# Side-chain swaps in a nanobody against a bacterial nucleotidyl transferase domain

The target was a bacterial polymerase nucleotidyl transferase domain-containing protein.

Target sequence: MASKEKILSVLKGKRAYLQNHFSVSNIALFGSHVRDDAHEASDIDILVSLLEPTFDHYMELKFYLEELLGCQVDLVLENTVKKRLQAVIQQEAVYV

Starting nanobody, numbered sequentially along the chain: QVQLQESGGGLVQAGGSLRLSCAASRSIGYPPFVNWYRQPPGMQRELVATISPSGRTNYADSVKGRFTISRDRARNTVYLQMNSLKPEDTGVYYCNAERADIELGSTYDYWGQGTQVTVSS

This is the structural model for those sequences.
């Protein structure tokens, strides 16, 4: 099972690619991998902002991240987070 | 250390075809993402085609239906079949292989030296 630090290191190493090919403006890890309560079947929870957030761009990014990280990814667009959850997620999110 | 070698470039008439090859000097382990980029004269390098570890392919709109990326695992080689070539396809074509090792938290990024493709009108 990949640690928070290892996941963040990989995302950091691909920051330029994500920005240039997927128009990622912000990317962060949150959820169980940040809280250290992830298990083997846990999805990696990733919060992302895209400059052009179409369905195709979202799905292509999700598939890229899943193949890159070797794990299922729960990819969340930052602008779709309900207001009452925004403070909770932003409080725990670790930005790359 | 892994080295990538492009081949198959050259001069071709519009409407013609070329097949580029990107050969790795040794196995990279798990199949990497392999990307083909091109740099037209006096312009920035642009992504042309991608093949993922699982074999998913994506193409720039300008080449869809004309270019095909494929992988031969036995030869550690990725191909770019370029059909119906146009003068605007002219440029230096680079292959790039990338992967991550999540257990080490490392990323790997390999580039070839490029191969020239020139399409005359």
């Amino acid at each position: 099972m990949a640690s928070k630090e290892k996941i963040l290191s990989v995302l950091k190493g691909k920051r330029a690619y994500l920005q240039n090919h997927f128009s990622v403006s912000n990317i962060a890890l949150f959820g169980s991998h940040v809280r250290d309560d992830a298990h083997e079947a846990s999805d990696i929870d990733i919060l992302v902002s895209l400059l052009e957030p179409t369905f195709d761009h979202y799905m292509e990014l999700k598939f890229y991240l899943e193949e890159l990280l070797g794990c299922q990814v729960d990819l969340v667009l930052e602008n779709t987070v309900k207001k009452r959850l925004q403070a909770v997620i932003q409080q725990e999110a670790v930005y790359v | 250390q892994v080295q990538l070698q492009e081949s198959g470039g050259g001069l071709v008439q519009a409407g013609g075809s070329l097949r580029l090859s990107c050969a790795a000097s040794r196995s990279i382990g798990y199949p990497p993402f392999v990307n083909w980029y091109r740099q037209p004269p006096g312009m920035q390098r642009e992504l042309v085609a991608t093949i993922s570890p699982s074999g998913r392919t994506n193409y720039a709109d300008s080449v869809k239906g004309r270019f095909t990326i494929s992988r031969d695992r036995a030869r550690n080689t990725v191909y770019l079949q370029m059909n119906s070539l146009k003068p605007e396809d002219t440029g230096v074509y680079y292959c790039n292989a990338e992967r991550a090792d999540i257990e080490l938290g490392s990323t790997y990024d390999y580039w070839g030296q490029g191969t020239q493709v020139t399409v005359s009108s």

All structures and binding outcomes here were predicted by computer, and none was measured.

## CDR1 and CDR3 against the target helices

Step 1 made the swap F33R in CDR1 of the starting nanobody, which served as the baseline. F33 had packed against the target's Y64, E67 and L68. Computed binding went down sharply, and the variant could not be placed on the target with confidence. Arginine might in principle have paired with E67, but it probably could not replace a flat, nonpolar ring beside a tyrosine and a leucine.

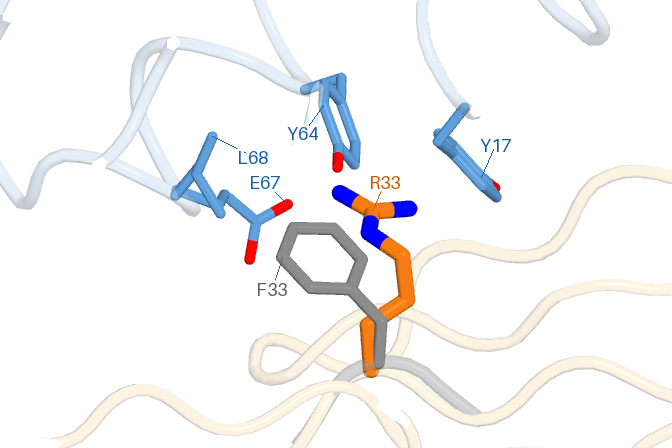
F33R laid onto the earlier design's pose near target Y17, Y64, E67 and L68, with the old side chain gray, the new one orange and the target's residues blue. Only one of the repeated predictions is pictured each time, with dashes for its possible hydrogen bonds; the text goes by what most predictions agree on, which may be fewer bonds.

In step 2, I102E changed a CDR3 residue that rested on the target's A2, I7 and V10. The result was a steep fall in computed binding, with no reliable pose. All three neighbors were nonpolar, so a glutamate among them would probably have lost contact with water without finding a partner for its charge.

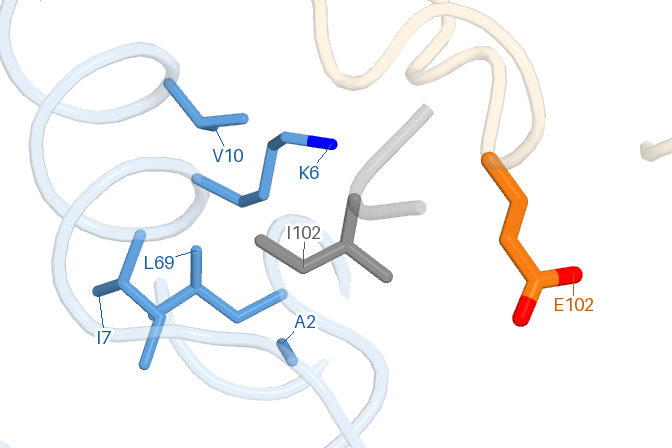
I102E overlaid on the earlier pose, with target A2, K6, I7, V10 and L69.

Step 3 returned to the nanobody ring that lay against target Y64, E67 and L68, this time with F33E. Computed binding went far down, and the model settled on no dependable arrangement. Repulsion from E67 may have contributed, but since both charges had now fared badly, the simpler inference was that the site needed nonpolar packing.

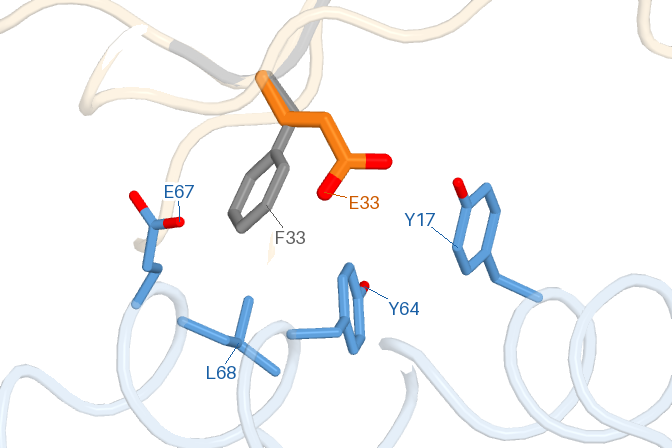
F33E placed on the earlier pose beside target Y17, Y64, E67 and L68.

Step 4 tested Y108R in CDR3, where the tyrosine only grazed the target's K14. Computed binding dropped heavily, leaving the position of the nanobody uncertain. So faint a contact did not explain the loss. The tyrosine may instead have supported the shape of its own loop.

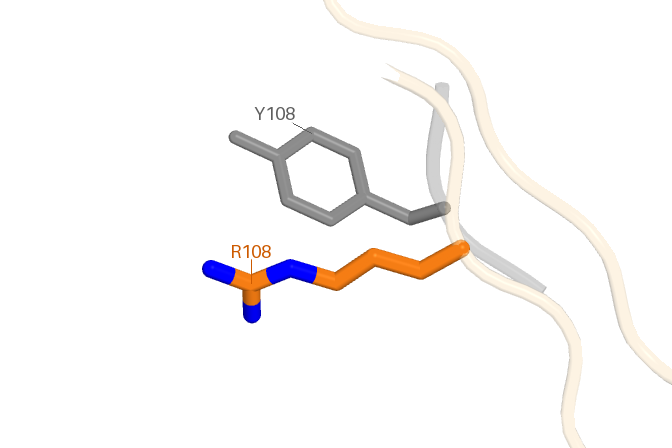
Y108R in close-up, with no target residue near enough to be drawn.

The swap in step 5 was G105M, at a CDR3 glycine whose backbone formed a hydrogen bond with the target's S9. Down went computed binding, by a wide margin, and no trustworthy complex emerged. Glycine fits close to other surfaces and adopts backbone angles that other residues resist. Methionine may have crowded the target helix or distorted the loop.

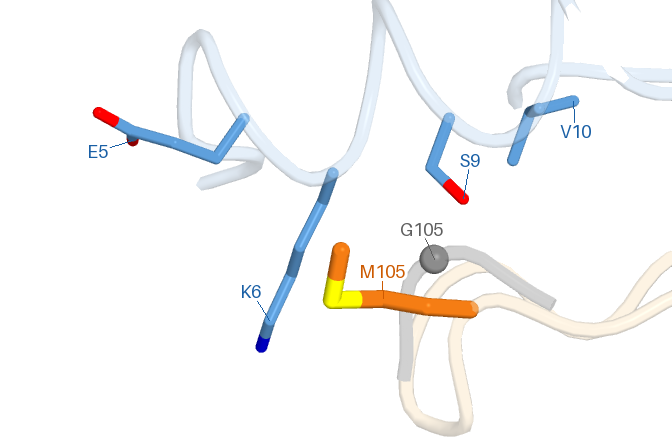
G105M alongside target E5, K6, S9 and V10.

Step 6 introduced Y108E, again replacing the nanobody tyrosine that brushed target K14. Computed binding went down. The glutamate made only the same marginal contact and formed no steady salt bridge with the lysine. It was less damaging than arginine, perhaps because of its charge, but losses with both suggested that the tyrosine itself was useful.

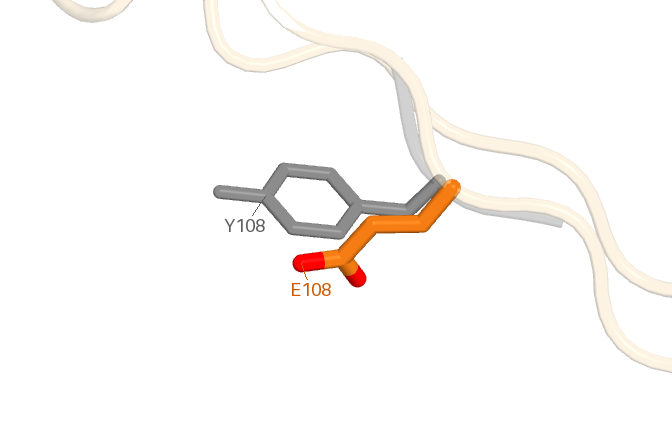
Y108E in close-up, with no target residue within drawing range.

## CDR2 and the later residues of CDR3

In step 7, P53K replaced a CDR2 proline that packed against the target's E67. This sent computed binding down. The lysine hardly reached E67, despite their opposite charges. Nanobody P32 and S52 now packed on that glutamate and E98 gained a hydrogen bond to target Y64, but N35 lost its hydrogen bond to target Y17, and Y37 lost both its bond and its packing with target H21. Removing the rigid proline may have changed how the nanobody sat.

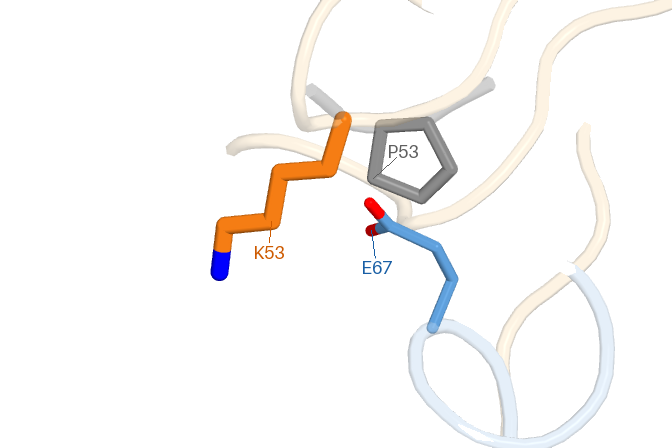
P53K next to target E67.

Step 8 made the swap D109S at a CDR3 position with no lasting contact to the target. Computed binding went up, and the variant became the baseline. The serine made no steady contact either, but nanobody R99 gained a backbone hydrogen bond to the target's K14. The benefit was probably indirect, with the loop settling differently once the aspartate was gone.

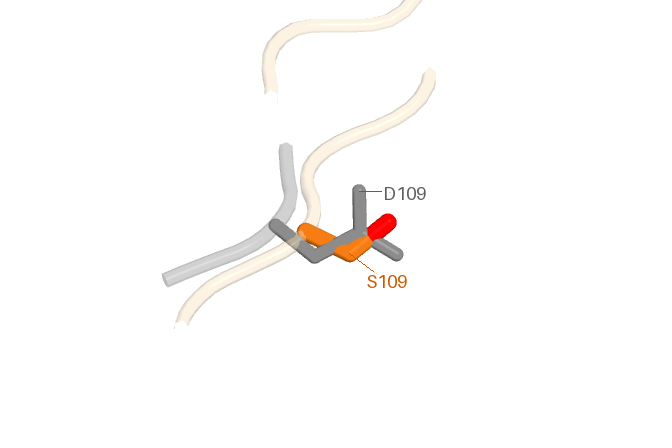
D109S in close-up, with no target residue close enough to appear.

Step 9 applied T107I to the new baseline. This CDR3 threonine lay against the target's V10, G13 and K14. A rise in computed binding followed, and the swap was carried forward with D109S.

Isoleucine touched the same residues. Like threonine it branches close to the backbone, but it is larger and has no hydroxyl, which probably suited a surface made of valine, glycine and the hydrocarbon stem of lysine. Elsewhere, the nanobody's framework L47 gained packing on target Y17, while N35 stopped packing there and Y37 lost its hydrogen bond and packing with target H21. Those Y37 contacts were apparently dispensable.

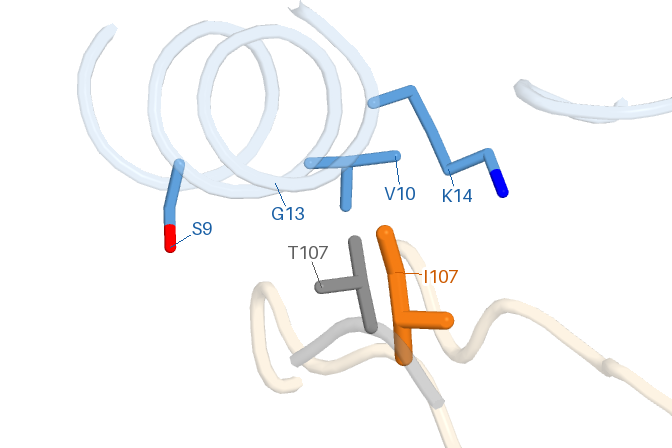
T107I against target S9, V10, G13 and K14.

For step 10, L104K altered a CDR3 leucine that had only a glancing contact with the target's K6. Computed binding held about level, and the baseline kept its leucine. The lysine touched K6 just as lightly. This side chain probably pointed mostly into solvent, where even a positive charge near another lysine cost little.

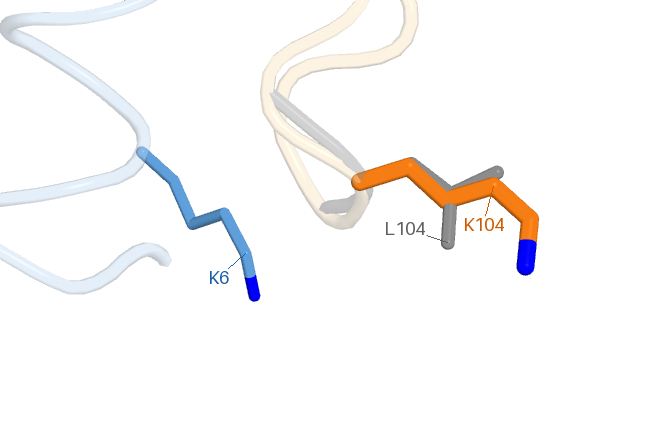
L104K near target K6.

Step 11 examined R56L in CDR2, where the arginine packed on the target's F63. Computed binding moved down. Leucine still packed on F63, so the contacts alone did not account for the difference. Arginine can lay its positive end over an aromatic ring, and it may also have complemented the nearby target E67. Leucine could do neither.

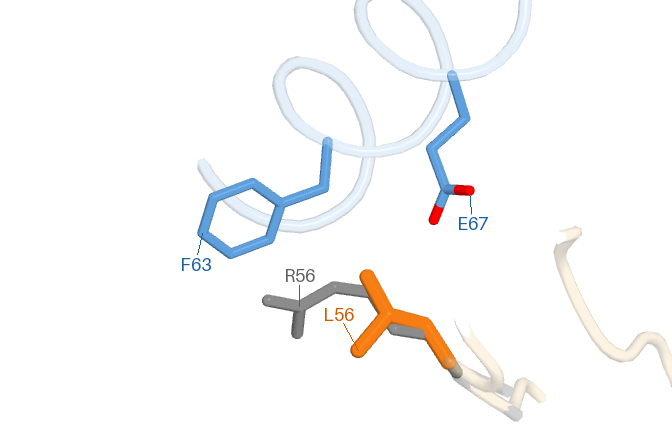
R56L beside target F63 and E67.

In step 12, G105R revisited the nanobody glycine whose backbone bonded to target S9. Computed binding plunged, and the variant had no convincing pose. Methionine and arginine differ in charge but are both long, so their shared outcome pointed to limited room or a need for glycine's backbone freedom. Small replacements were not tested.

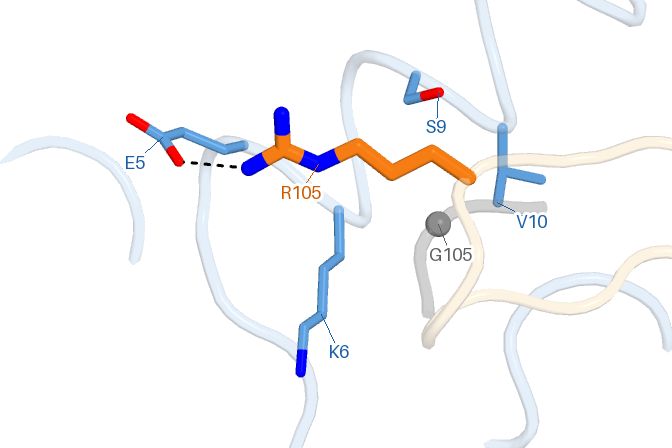
G105R with target E5, K6, S9 and V10.

## In and around the loop contacts

Step 13 placed P32F in CDR1, next to F33. The proline had no persistent contact with the target. Computed binding went up, so F32 joined S109 and I107 in the baseline. The phenylalanine also lacked a steady target contact. Nanobody A100 picked up packing on target V10, and N35 lost its hydrogen bond to target Y17. These shifts did not clearly explain the gain, which may have come from a change in how the loops supported one another.

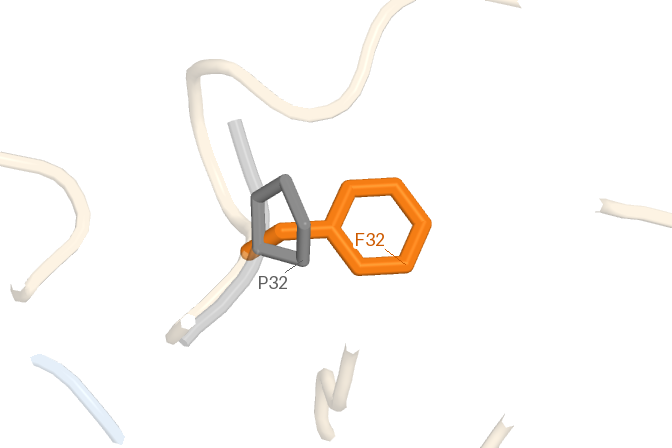
P32F in close-up, with no target residue lying near enough to be shown.

Step 14 tried I102R. In this baseline the CDR3 isoleucine packed against the target's L69 as well as A2, I7 and V10. There was a large drop in computed binding, and the model could not dock the variant confidently. Together with I102E, this suggested a hydrophobic pocket that accepted neither sign of charge.

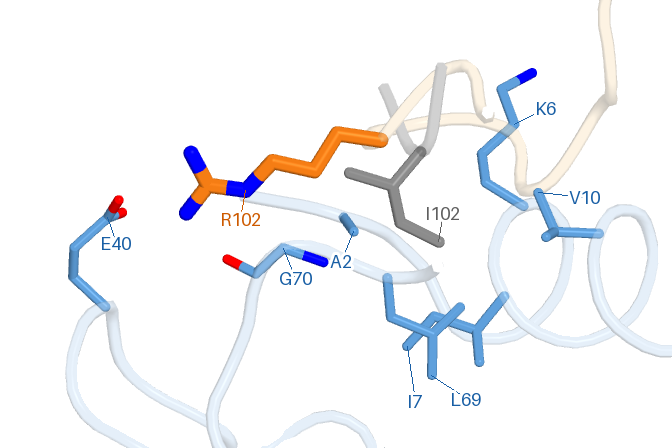
I102R superimposed on the earlier pose among target A2, K6, I7, V10, E40, L69 and G70.

The swap in step 15 was S54Y in CDR2, where serine formed hydrogen bonds to the target's E67 through both its backbone and its side chain. Computed binding was essentially unchanged, and the serine stayed. Tyrosine kept the backbone bond and exchanged the side-chain bond for packing on E67. Nanobody E103 also gained packing on target M1, while T50 lost a hydrogen bond to target Y17. The gains and losses seem to have balanced, and the backbone bond may have mattered more than the choice of side chain.

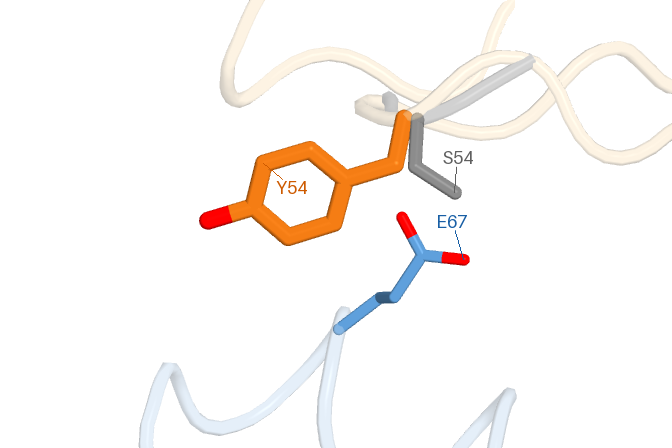
S54Y beside target E67.

Step 16, I107T, restored the original CDR3 threonine where isoleucine packed on the target's V10, G13 and K14. With that reversal computed binding went down, and the baseline retained I107.

Threonine touched the same target residues. The nanobody gained hydrogen bonds from N35 to target Y17, from Y37 to target H21 and from N58 to target E60, while losing the L47 packing and T50 hydrogen bond at Y17. The added polar contacts did not compensate. Isoleucine had now been favored in both directions and in different backgrounds, which strengthened the inference that this site preferred a nonpolar side chain.

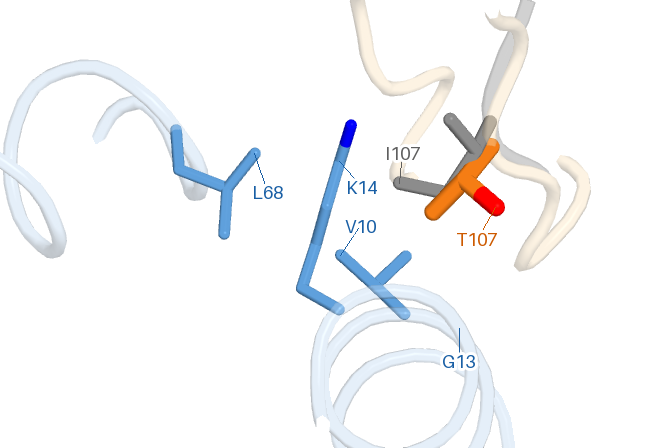
I107T against target V10, G13, K14 and L68.

Step 17 made the swap E103G, at a CDR3 glutamate in only slight contact with the target's M1, A2 and K6. Computed binding went down steeply. The glycine formed a backbone hydrogen bond to K6, so the contacts gave no obvious reason for the loss. Glycine may have loosened the loop right beside I102, or the swap may have removed a diffuse attraction between the glutamate and K6.

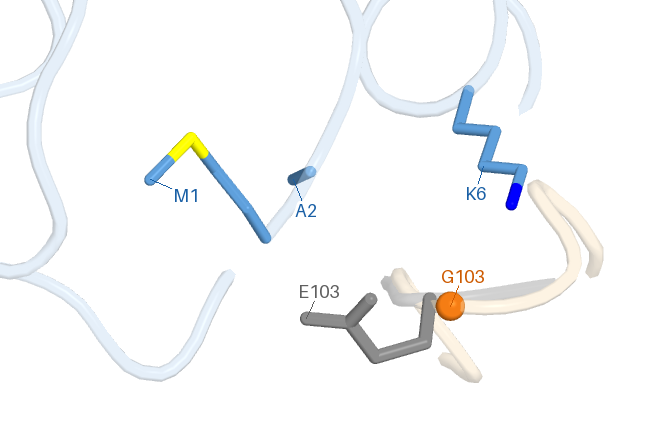
E103G near target M1, A2 and K6.

## The interface as a whole

The best design was the baseline established in step 13, carrying P32F, T107I and D109S. Its computed binding was far above that of the starting nanobody, and its interface was predicted with confidence.

Final nanobody sequence: QVQLQESGGGLVQAGGSLRLSCAASRSIGYPFFVNWYRQPPGMQRELVATISPSGRTNYADSVKGRFTISRDRARNTVYLQMNSLKPEDTGVYYCNAERADIELGSIYSYWGQGTQVTVSS

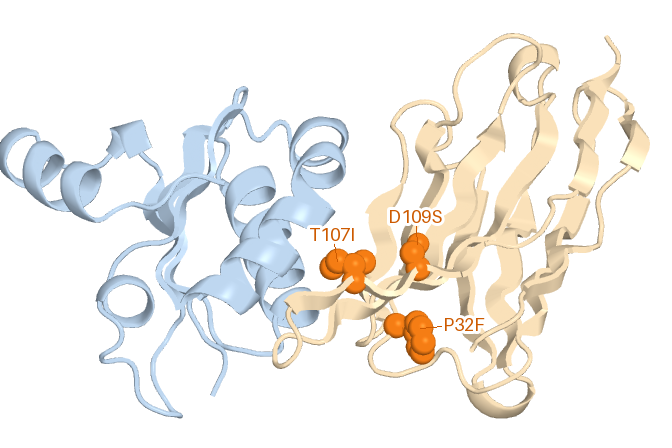
The whole final complex, with the target pale blue, the nanobody pale orange and the side chains that differ from the start shown as orange spheres.

The predictions favored a binder that covered the target's nonpolar helical surfaces with nonpolar side chains. Nanobody F33 supplied an aromatic ring against target Y64, E67 and L68, and I102 supplied a branched hydrophobic group among target A2, I7, V10 and L69. At 107, isoleucine was preferred to threonine over target V10, G13 and K14. Nanobody A100 added packing on V10 and L68, and L47 on Y17 and H21, although neither was varied.

Around this core, the modelled interface favored glycine at 105 with its backbone bond to target S9, proline at 53 against target E67, and arginine over leucine at 56 against target F63. Position 54 kept its backbone bond to E67 with either serine or tyrosine. Nanobody E98 formed a salt bridge with target K14, while T50 and S52 bonded to target Y17 and E67, respectively, though their contributions were not tested. Away from direct contact, the predictions preferred F32 and S109, possibly through their effects on loop shape.

The changes to avoid, according to the predictions, were a charge of either sign at 33, 102 or 108, a long side chain at 105, lysine at 53 and glycine at 103. Light contact did not mean that a position was free to change: L104 tolerated lysine, whereas swaps at E103 and Y108 lowered computed binding.